# Editing an antibody against the ribonuclease P protein

An isoleucine on a loop of the bacterial ribonuclease P protein component sat where the two halves of an antibody Fv met, touched by both the heavy (VH) and light (VL) variable domains. Around it lay more loops, part of a helix and the target's two ends. Every structure and binding effect described here was computed, so however believable, none is a measurement.

Target sequence: MFPMVHRLRHEKDVARVLKSKKGAFDSACGIKMTPNGLAISRFSVVVGKKVSKSAVVRNRIRRQYREIIRLRIPLLSTGYDVLFLTAKPALTLDYAQKEAGLLRTLRKAGLLTASHSANPALPKNPVV

Starting design: VH: QITLKESGPTLVKPTQTLTLTCTFSGFSLSSPGVMVSWIRQPPGKALEWLASIYWNNFKYNNPSLKSRLTVTKDTSKNQVVLTMTNMDPVDTATYYCARGYYSLERYWAADVWGQGTLVTVSS VL: DIQMTQSPSSLSTSVGDRVTITCRASQGVNNLLAWYQQKPGKAPKLLIYAASNLQSGVASRFSGSGSGTDFTFTISSLQPEDVATYFCQQALSYPITFGQGTKLEIK

In silico complex, binder last:
Amino acid sequence: MFPMVHRLRHEKDVARVLKSKKGAFDSACGIKMTPNGLAISRFSVVVGKKVSKSAVVRNRIRRQYREIIRLRIPLLSTGYDVLFLTAKPALTLDYAQKEAGLLRTLRKAGLLTASHSANPALPKNPVV
Amino acid sequence: QITLKESGPTLVKPTQTLTLTCTFSGFSLSSPGVMVSWIRQPPGKALEWLASIYWNNFKYNNPSLKSRLTVTKDTSKNQVVLTMTNMDPVDTATYYCARGYYSLERYWAADVWGQGTLVTVSS
Amino acid sequence: DIQMTQSPSSLSTSVGDRVTITCRASQGVNNLLAWYQQKPGKAPKLLIYAASNLQSGVASRFSGSGSGTDFTFTISSLQPEDVATYFCQQALSYPITFGQGTKLEIK
Repeated sequence: MFPMVHRLRHEKDVARVLKSKKGAFDSACGIKMTPNGLAISRFSVVVGKKVSKSAVVRNRIRRQYREIIRLRIPLLSTGYDVLFLTAKPALTLDYAQKEAGLLRTLRKAGLLTASHSANPALPKNPVV
Repeated sequence: QITLKESGPTLVKPTQTLTLTCTFSGFSLSSPGVMVSWIRQPPGKALEWLASIYWNNFKYNNPSLKSRLTVTKDTSKNQVVLTMTNMDPVDTATYYCARGYYSLERYWAADVWGQGTLVTVSS
Repeated sequence: DIQMTQSPSSLSTSVGDRVTITCRASQGVNNLLAWYQQKPGKAPKLLIYAASNLQSGVASRFSGSGSGTDFTFTISSLQPEDVATYFCQQALSYPITFGQGTKLEIK
């Protein structure tokens, strides 16, 4: 789960992001985003019935994408509300394939800089 | 040892443009999560956040001053520059630059500050 | 904008006393609140981040609590070197905003 402050959960906020023209296309998991006026970014992963009729399958996909994002929240740009919109091709991807694809899509959206490695991590405190 | 130091003019006439330079050492503004901010404090008054610039070149300005503020960085020189146009006597304040490190444990908090520089706006 | 209101505006108390300062946000800020100490003629020093986390190198007599809109800063036993002005600061929303401060003096 995302930390509570990073959860995009109110229907009006989600609707506002859905109207946005900003983001990045991806066949398995696309991104829509809009400025939120906060000093933090908020995230939601959407896995609809069009992806799978099985709630168990949808929850597994949702957890996988959430974990990929959660590990990178400190590396992502601040001040955006972000929706991750999954599609049926996500069913055929394993975790590593979801990860590689999502990191590429985050870079395309401008939420992650191109100079970061595929699995960057911040130290607990910045070092010299 | 992380240090920041503000430099620039200490006396400015009304309508002039103020340019302040924050020179820092002991960290890199290219490191993920790092940000440098400008904060001012009029004599005897509360701190006022002016602007922040992040390692990924995202910039945020105080909306009450947005058209007057420009913040830029030069990572190779370890410098951040604040430009503030159309100075007025009410802008008289001590100007600080400060480092922050955005993380899931601390978020926006300014953990190392420069000593500050008093800028007086007077005829 | 989120307004930060501190109480009291000033406080005079004795060495060894427990000091309590409150901060109220005009809107919920979750736990995204910091406390600073500022001595005369000096830059602010970060004491507490994320409402309750002690910054490295800060004495354990300082603490913070609260979430949402109501926050408390406490000095468990006041020391002479704690004479300063104390500010809260919310970190949820731009513009970043600070409280007006609480001036703490020794009787």

Each trial edited the parent, meaning the best design up to that point. Residues are numbered sequentially along each chain, without an antibody numbering scheme.

## Trial 1: VH R106G

VH R106G was predicted to be strongly deleterious, and it was dropped. Arg106, in CDR-H3, had only grazed the target's Asn125, yet the glycine variant could not be placed reliably on the target. So faint a contact hardly explains the result. Glycine may have made the loop too flexible to position its neighbors.

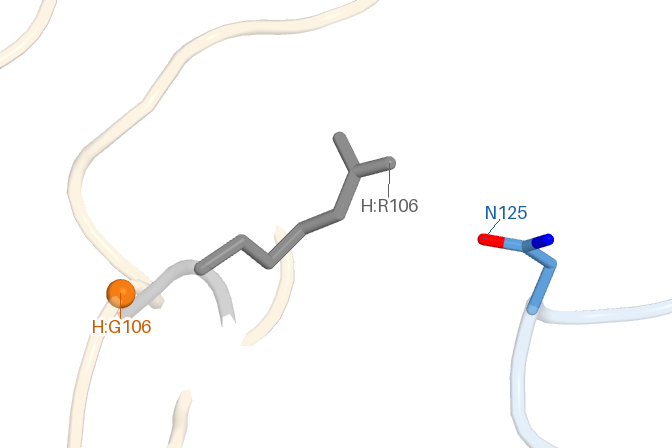
VH R106G overlaid on the parent's pose near target Asn125, with the old side chain in gray, the new residue in orange and the target in blue. In every panel, a dashed line is a polar contact in that particular model; the text follows the consensus of the predictions, so the two can differ.

## Trial 2: VH W55N/VL S93Y

Together, VH W55N/VL S93Y were predicted to be neutral, so the parent stayed. VH Trp55 had rested on the target's Leu75, whereas the smaller, polar asparagine hydrogen-bonded to its His116. VL Ser93 had bonded to the backbone of target Gly37, and tyrosine instead leaned on neighboring Leu38. VH Leu104 also lost touch with target His6. Gains and losses may have canceled.

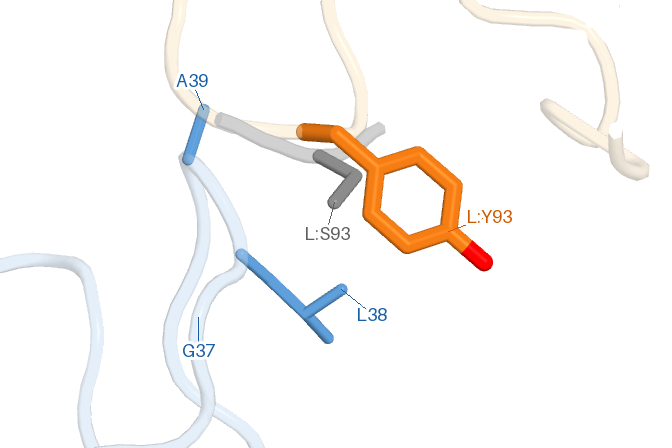
VL S93Y beside target Gly37, Leu38 and Ala39.

## Trial 3: VH G26A

Predicted binding was essentially unchanged by VH G26A, which was not kept. Neither glycine nor alanine at this CDR-H1 position made lasting contact with the target, so the added methyl group apparently had little to engage.

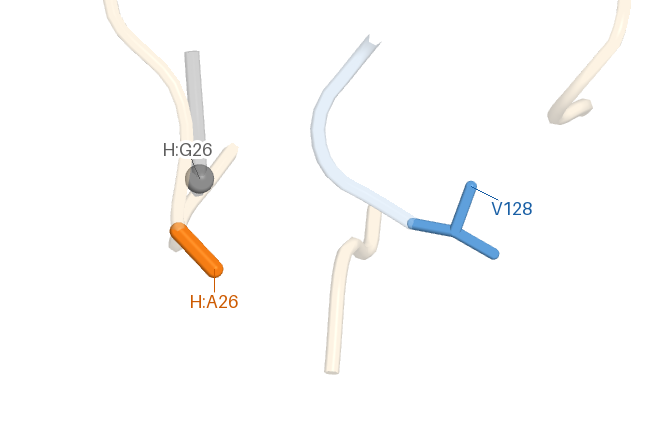
VH G26A shown with target Val128.

## Trial 4: VH Y60W/Y101I

The prediction for VH Y60W/Y101I was neutral, and neither edit went forward. Tyr60 had hydrogen-bonded to the backbone of target Thr78, while tryptophan, which has no hydroxyl, lay against adjacent Gly79. Tyr101 had bonded to the backbone of target Pro123 and lain along Lys124, Asn125 and Pro126, and isoleucine held on to none of them. Either those contacts were dispensable or the tryptophan made up for them.

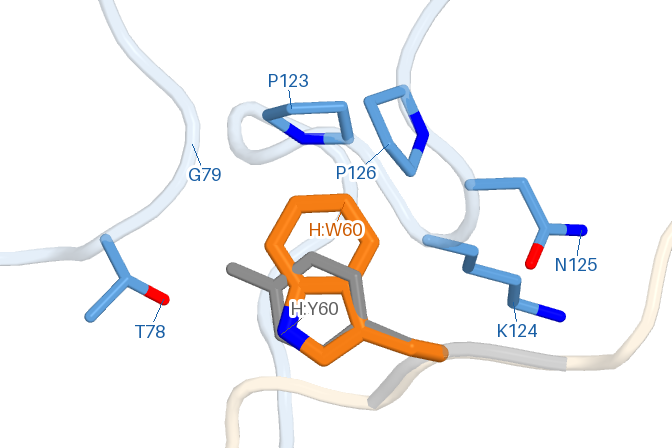
VH Y60W, with the parent overlaid on the new pose, shown with target Thr78, Gly79 and Pro123 through Pro126.

## Trial 5: VH P32L

VH P32L was predicted to be neutral and was set aside. Proline had touched the target's Leu75 and Leu122. Leucine kept the first and exchanged the second for target His116, plausibly an even trade in packing.

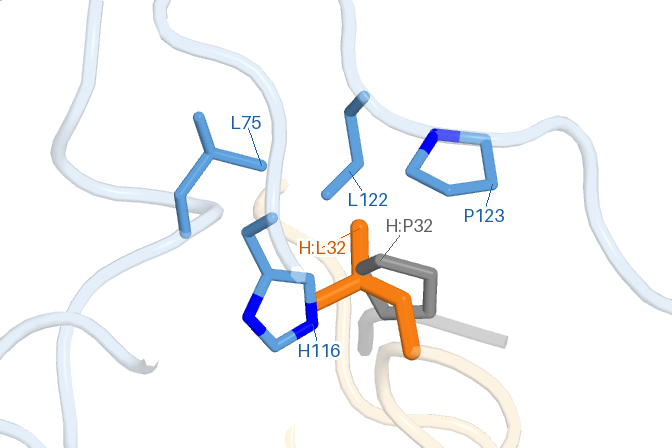
VH P32L among target Leu75, His116, Leu122 and Pro123.

## Trial 6: VL S93L

VL S93L was predicted to diminish binding sharply, leaving the parent in place. Leucine lacks the hydroxyl that serine had offered to the backbone of target Gly37, and the variant gave no trustworthy binding geometry. That bond alone is a poor explanation, because the tyrosine variant in trial 2 also gave it up with no net predicted cost. Leucine's particular shape may have fitted badly here.

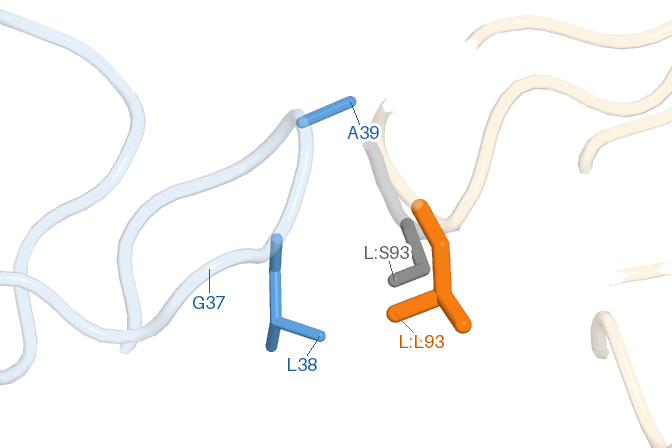
VL S93L with target Gly37, Leu38 and Ala39.

## Trial 7: VH F58Q

VH F58Q was predicted to boost binding greatly, and the variant became the parent. Phe58, in CDR-H2, had lain against the target's Ser77 and Tyr80. Glutamine kept the Ser77 contact and hydrogen-bonded to both the backbone and side chain of target Thr78. An amide can donate and accept hydrogen bonds, which probably suited this polar loop better than a phenyl ring did.

Distant contacts shifted too. VH Gly26 formed a backbone bond with target Val128, and VH Arg99 bonded to target Asn125 and the Pro126 backbone. Meanwhile, target His6 lost its packing with VH Leu104 and its bond to VH Tyr107.

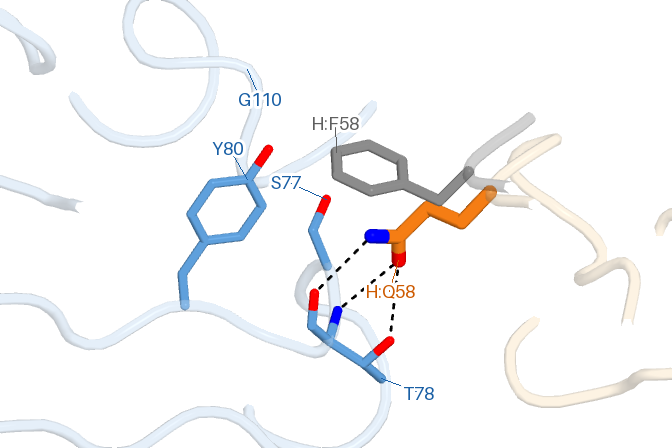
VH F58Q near target Ser77, Thr78 and Tyr80.

## Trial 8: VH G33R/VL L92Y

The pair VH G33R/VL L92Y was predicted to be beneficial, and both edits were carried forward. VH Gly33 had scarcely reached the target's Pro74, whereas arginine's long side chain settled against it. VL Tyr92 kept leucine's contact with target Leu38 and its backbone bond with Ala39, though in this model it no longer met Ile40.

Elsewhere, VH Tyr54 and Gln58 gained packing against target Thr78, and VH Trp108 bonded to the target's Ala39 backbone. Near the target's C-terminus, VH Gly26, Val34 and Arg99 each gave up a contact. Filling the space beside Pro74 may have helped, but neither edit was tested alone.

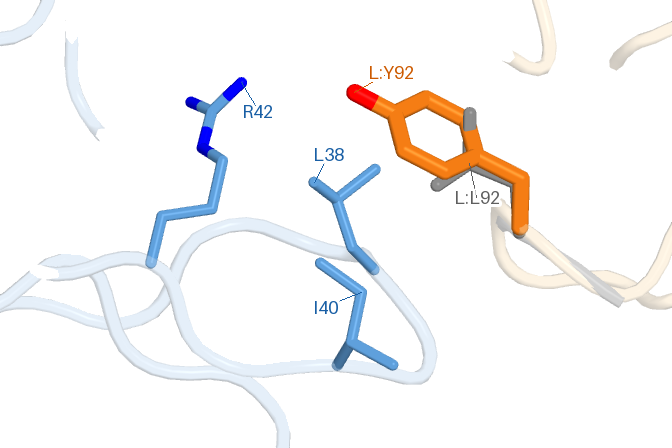
VL L92Y with target Leu38, Ile40 and Arg42.

## Trial 9: VL S93V

VL S93V came out neutral in the prediction and was not adopted. In this parent, serine only brushed the target's Gly37, Leu38 and Ala39. Valine nestled against Leu38, while VH Gln58 lost its packing with target Thr78. A nonpolar side chain was therefore tolerated here, at least in this background, and the contacts do not reveal why leucine had differed so much.

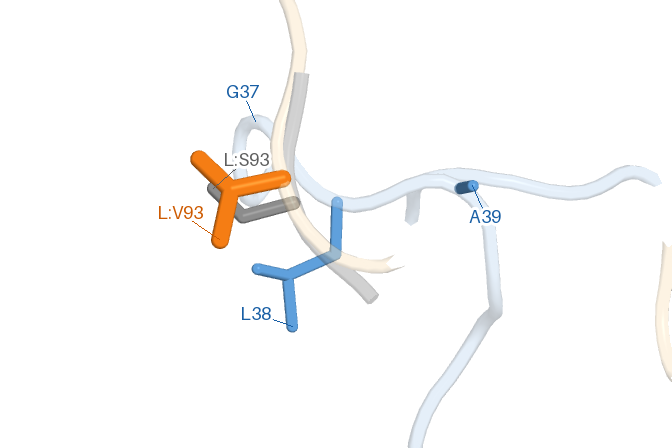
VL S93V next to target Gly37, Leu38 and Ala39.

## Trial 10: VL N30F

A boost in binding was predicted for VL N30F, which joined the parent. Asn30, in CDR-L1, had touched the target's Val5, and phenylalanine covered Met4 as well. Both are hydrophobic, so a broad nonpolar ring was probably a better partner than a small amide.

In VH, Pro32 moved from target Leu75 to Leu122, and Tyr101 gained a bond to the target's Pro123 backbone. VH Tyr102 traded a bond to target His6 for packing against Ile40, and VH Tyr54 left target Thr78.

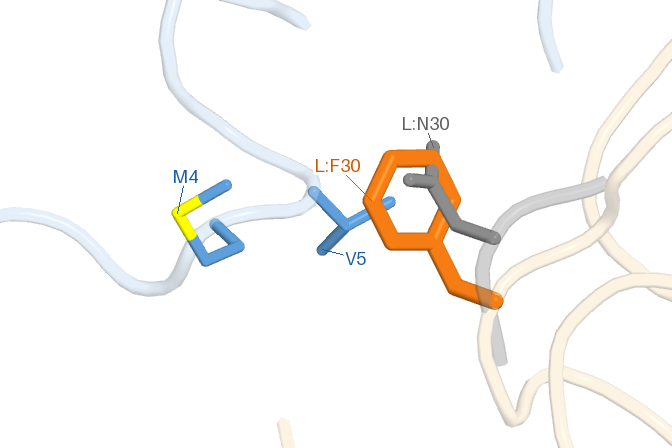
VL N30F beside target Met4 and Val5.

## Trial 11: VH Y101F

VH Y101F was predicted to leave binding about the same, so tyrosine stayed. Removing the hydroxyl removed the bond to the target's Pro123 backbone, but the ring still lay along Asn125 and Pro126. VH Pro32 also slipped off target Leu122. The hydrogen bond seemed to add little, perhaps because water could replace it.

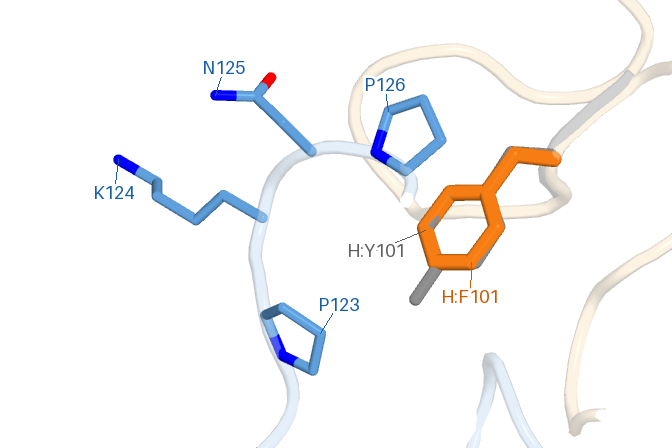
VH Y101F alongside target Pro123, Lys124, Asn125 and Pro126.

## Trial 12: VH R106Y

For VH R106Y the predicted effect was neutral, and the parent was retained. Tyrosine made fuller contact with target Asn125 than arginine had. The VH Ser30 backbone gained a bond to target His116, while VH Pro32 lost target Leu122. Read alongside trial 1, this suggests that having a side chain at VH position 106 mattered more than having a positive charge.

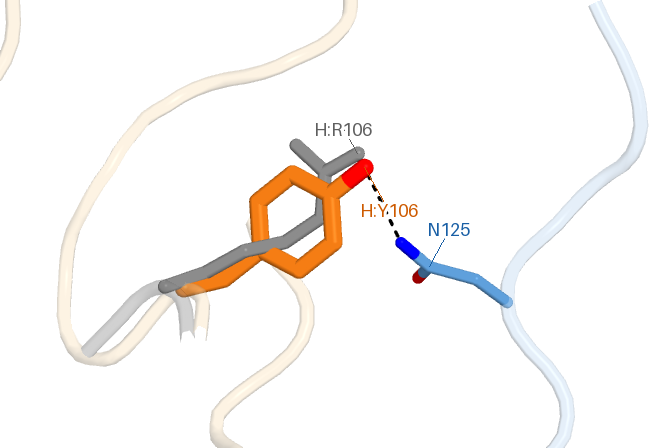
VH R106Y near target Asn125.

## Trial 13: VH Y107R

VH Y107R was predicted to be deleterious and was discarded. Like tyrosine, arginine both touched and hydrogen-bonded to the target's His6, but it lost contact with Ile40, the isoleucine where VH and VL met. VL Leu32 also parted from target Val5. New packing of VH Ile2 against target Val128, and of VH Arg106 against target Pro126, did not appear to compensate. A charged group was probably a poor substitute for a ring on this hydrophobic patch.

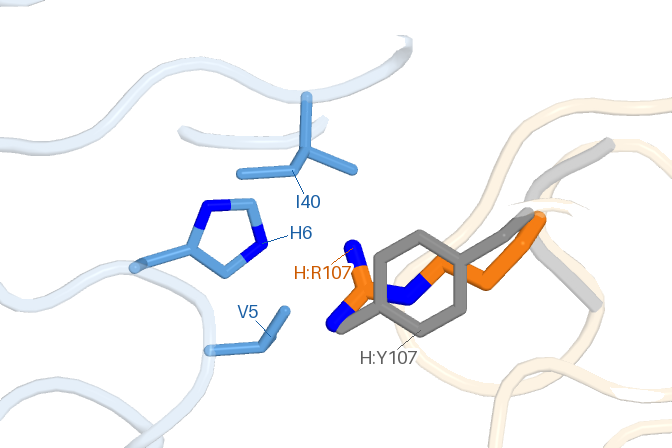
VH Y107R with target Val5, His6 and Ile40.

## Trial 14: VH Y101G/Y102Q

VH Y101G/Y102Q was predicted to diminish binding, and both tyrosines were retained. Tyr101 had engaged the target's Pro123, Asn125 and Pro126, while Tyr102 had bridged its Ile40, Pro74 and Thr78. Neither replacement kept a stable contact. VH Asn56 gained a bond to target Ser77, but VH Trp55 lost target Leu75 and VL Ser93 lost its bond to target Gly37.

Earlier tolerance at position 101 points to Tyr102 as the costlier loss. The edits were not separated, however, and glycine could also have loosened the loop.

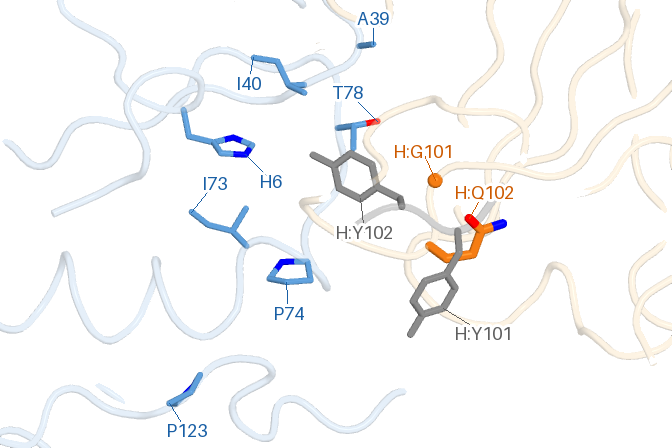
VH Y101G/Y102Q with target residues including Ile40, Pro74, Thr78 and Pro123.

## The final design: VH G33R/F58Q and VL N30F/L92Y

The best design overall was the one from trial 10, which also carried the edits of trials 7 and 8. It was predicted to bind far better than the start, with a confidently modeled interface.

Final sequence: VH: QITLKESGPTLVKPTQTLTLTCTFSGFSLSSPRVMVSWIRQPPGKALEWLASIYWNNQKYNNPSLKSRLTVTKDTSKNQVVLTMTNMDPVDTATYYCARGYYSLERYWAADVWGQGTLVTVSS VL: DIQMTQSPSSLSTSVGDRVTITCRASQGVFNLLAWYQQKPGKAPKLLIYAASNLQSGVASRFSGSGSGTDFTFTISSLQPEDVATYFCQQAYSYPITFGQGTKLEIK

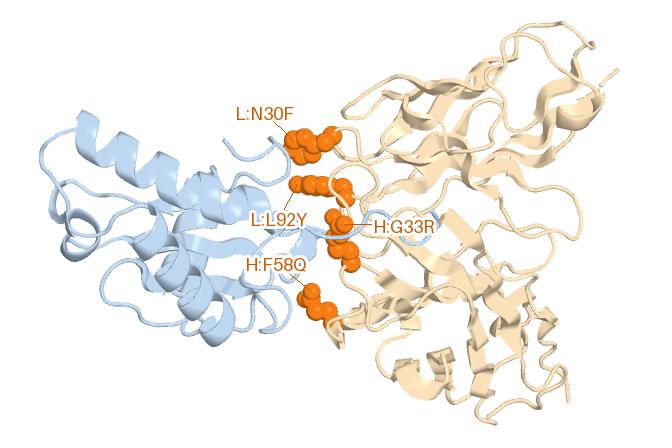
The final complex, with the target in pale blue, the binder in pale orange and the side chains changed from the start as orange spheres.

## What this target wants from a binder

The predictions favored polar partners for the target's Thr78 loop. Glutamine at VH 58 was the clearest case, and in the final model both it and VH Tyr60 bonded to the threonine's backbone and side chain.

On hydrophobic surfaces they favored aromatic rings: VL Phe30 over target Met4 and Val5, VH Tyr107 over target His6 and Ile40, and probably VH Tyr102 between target Ile40 and Pro74. VH Leu104, Trp55 and Arg33 covered the target helix from Ile73 to Leu75, although the arginine was supported only as a pair with VL Tyr92. VL Tyr92 and Tyr94 held the target's Gly37 to Ala39 loop through packing and backbone hydrogen bonds.

The predictions argued against glycine at VH 106, arginine at VH 107, leucine at VL 93 and removing the rings at VH 101 and 102 together. Changing the contacts that VH 101 or 106 made with the target's C-terminal stretch brought no predicted gain, so an extra contact alone was no sign of a better design.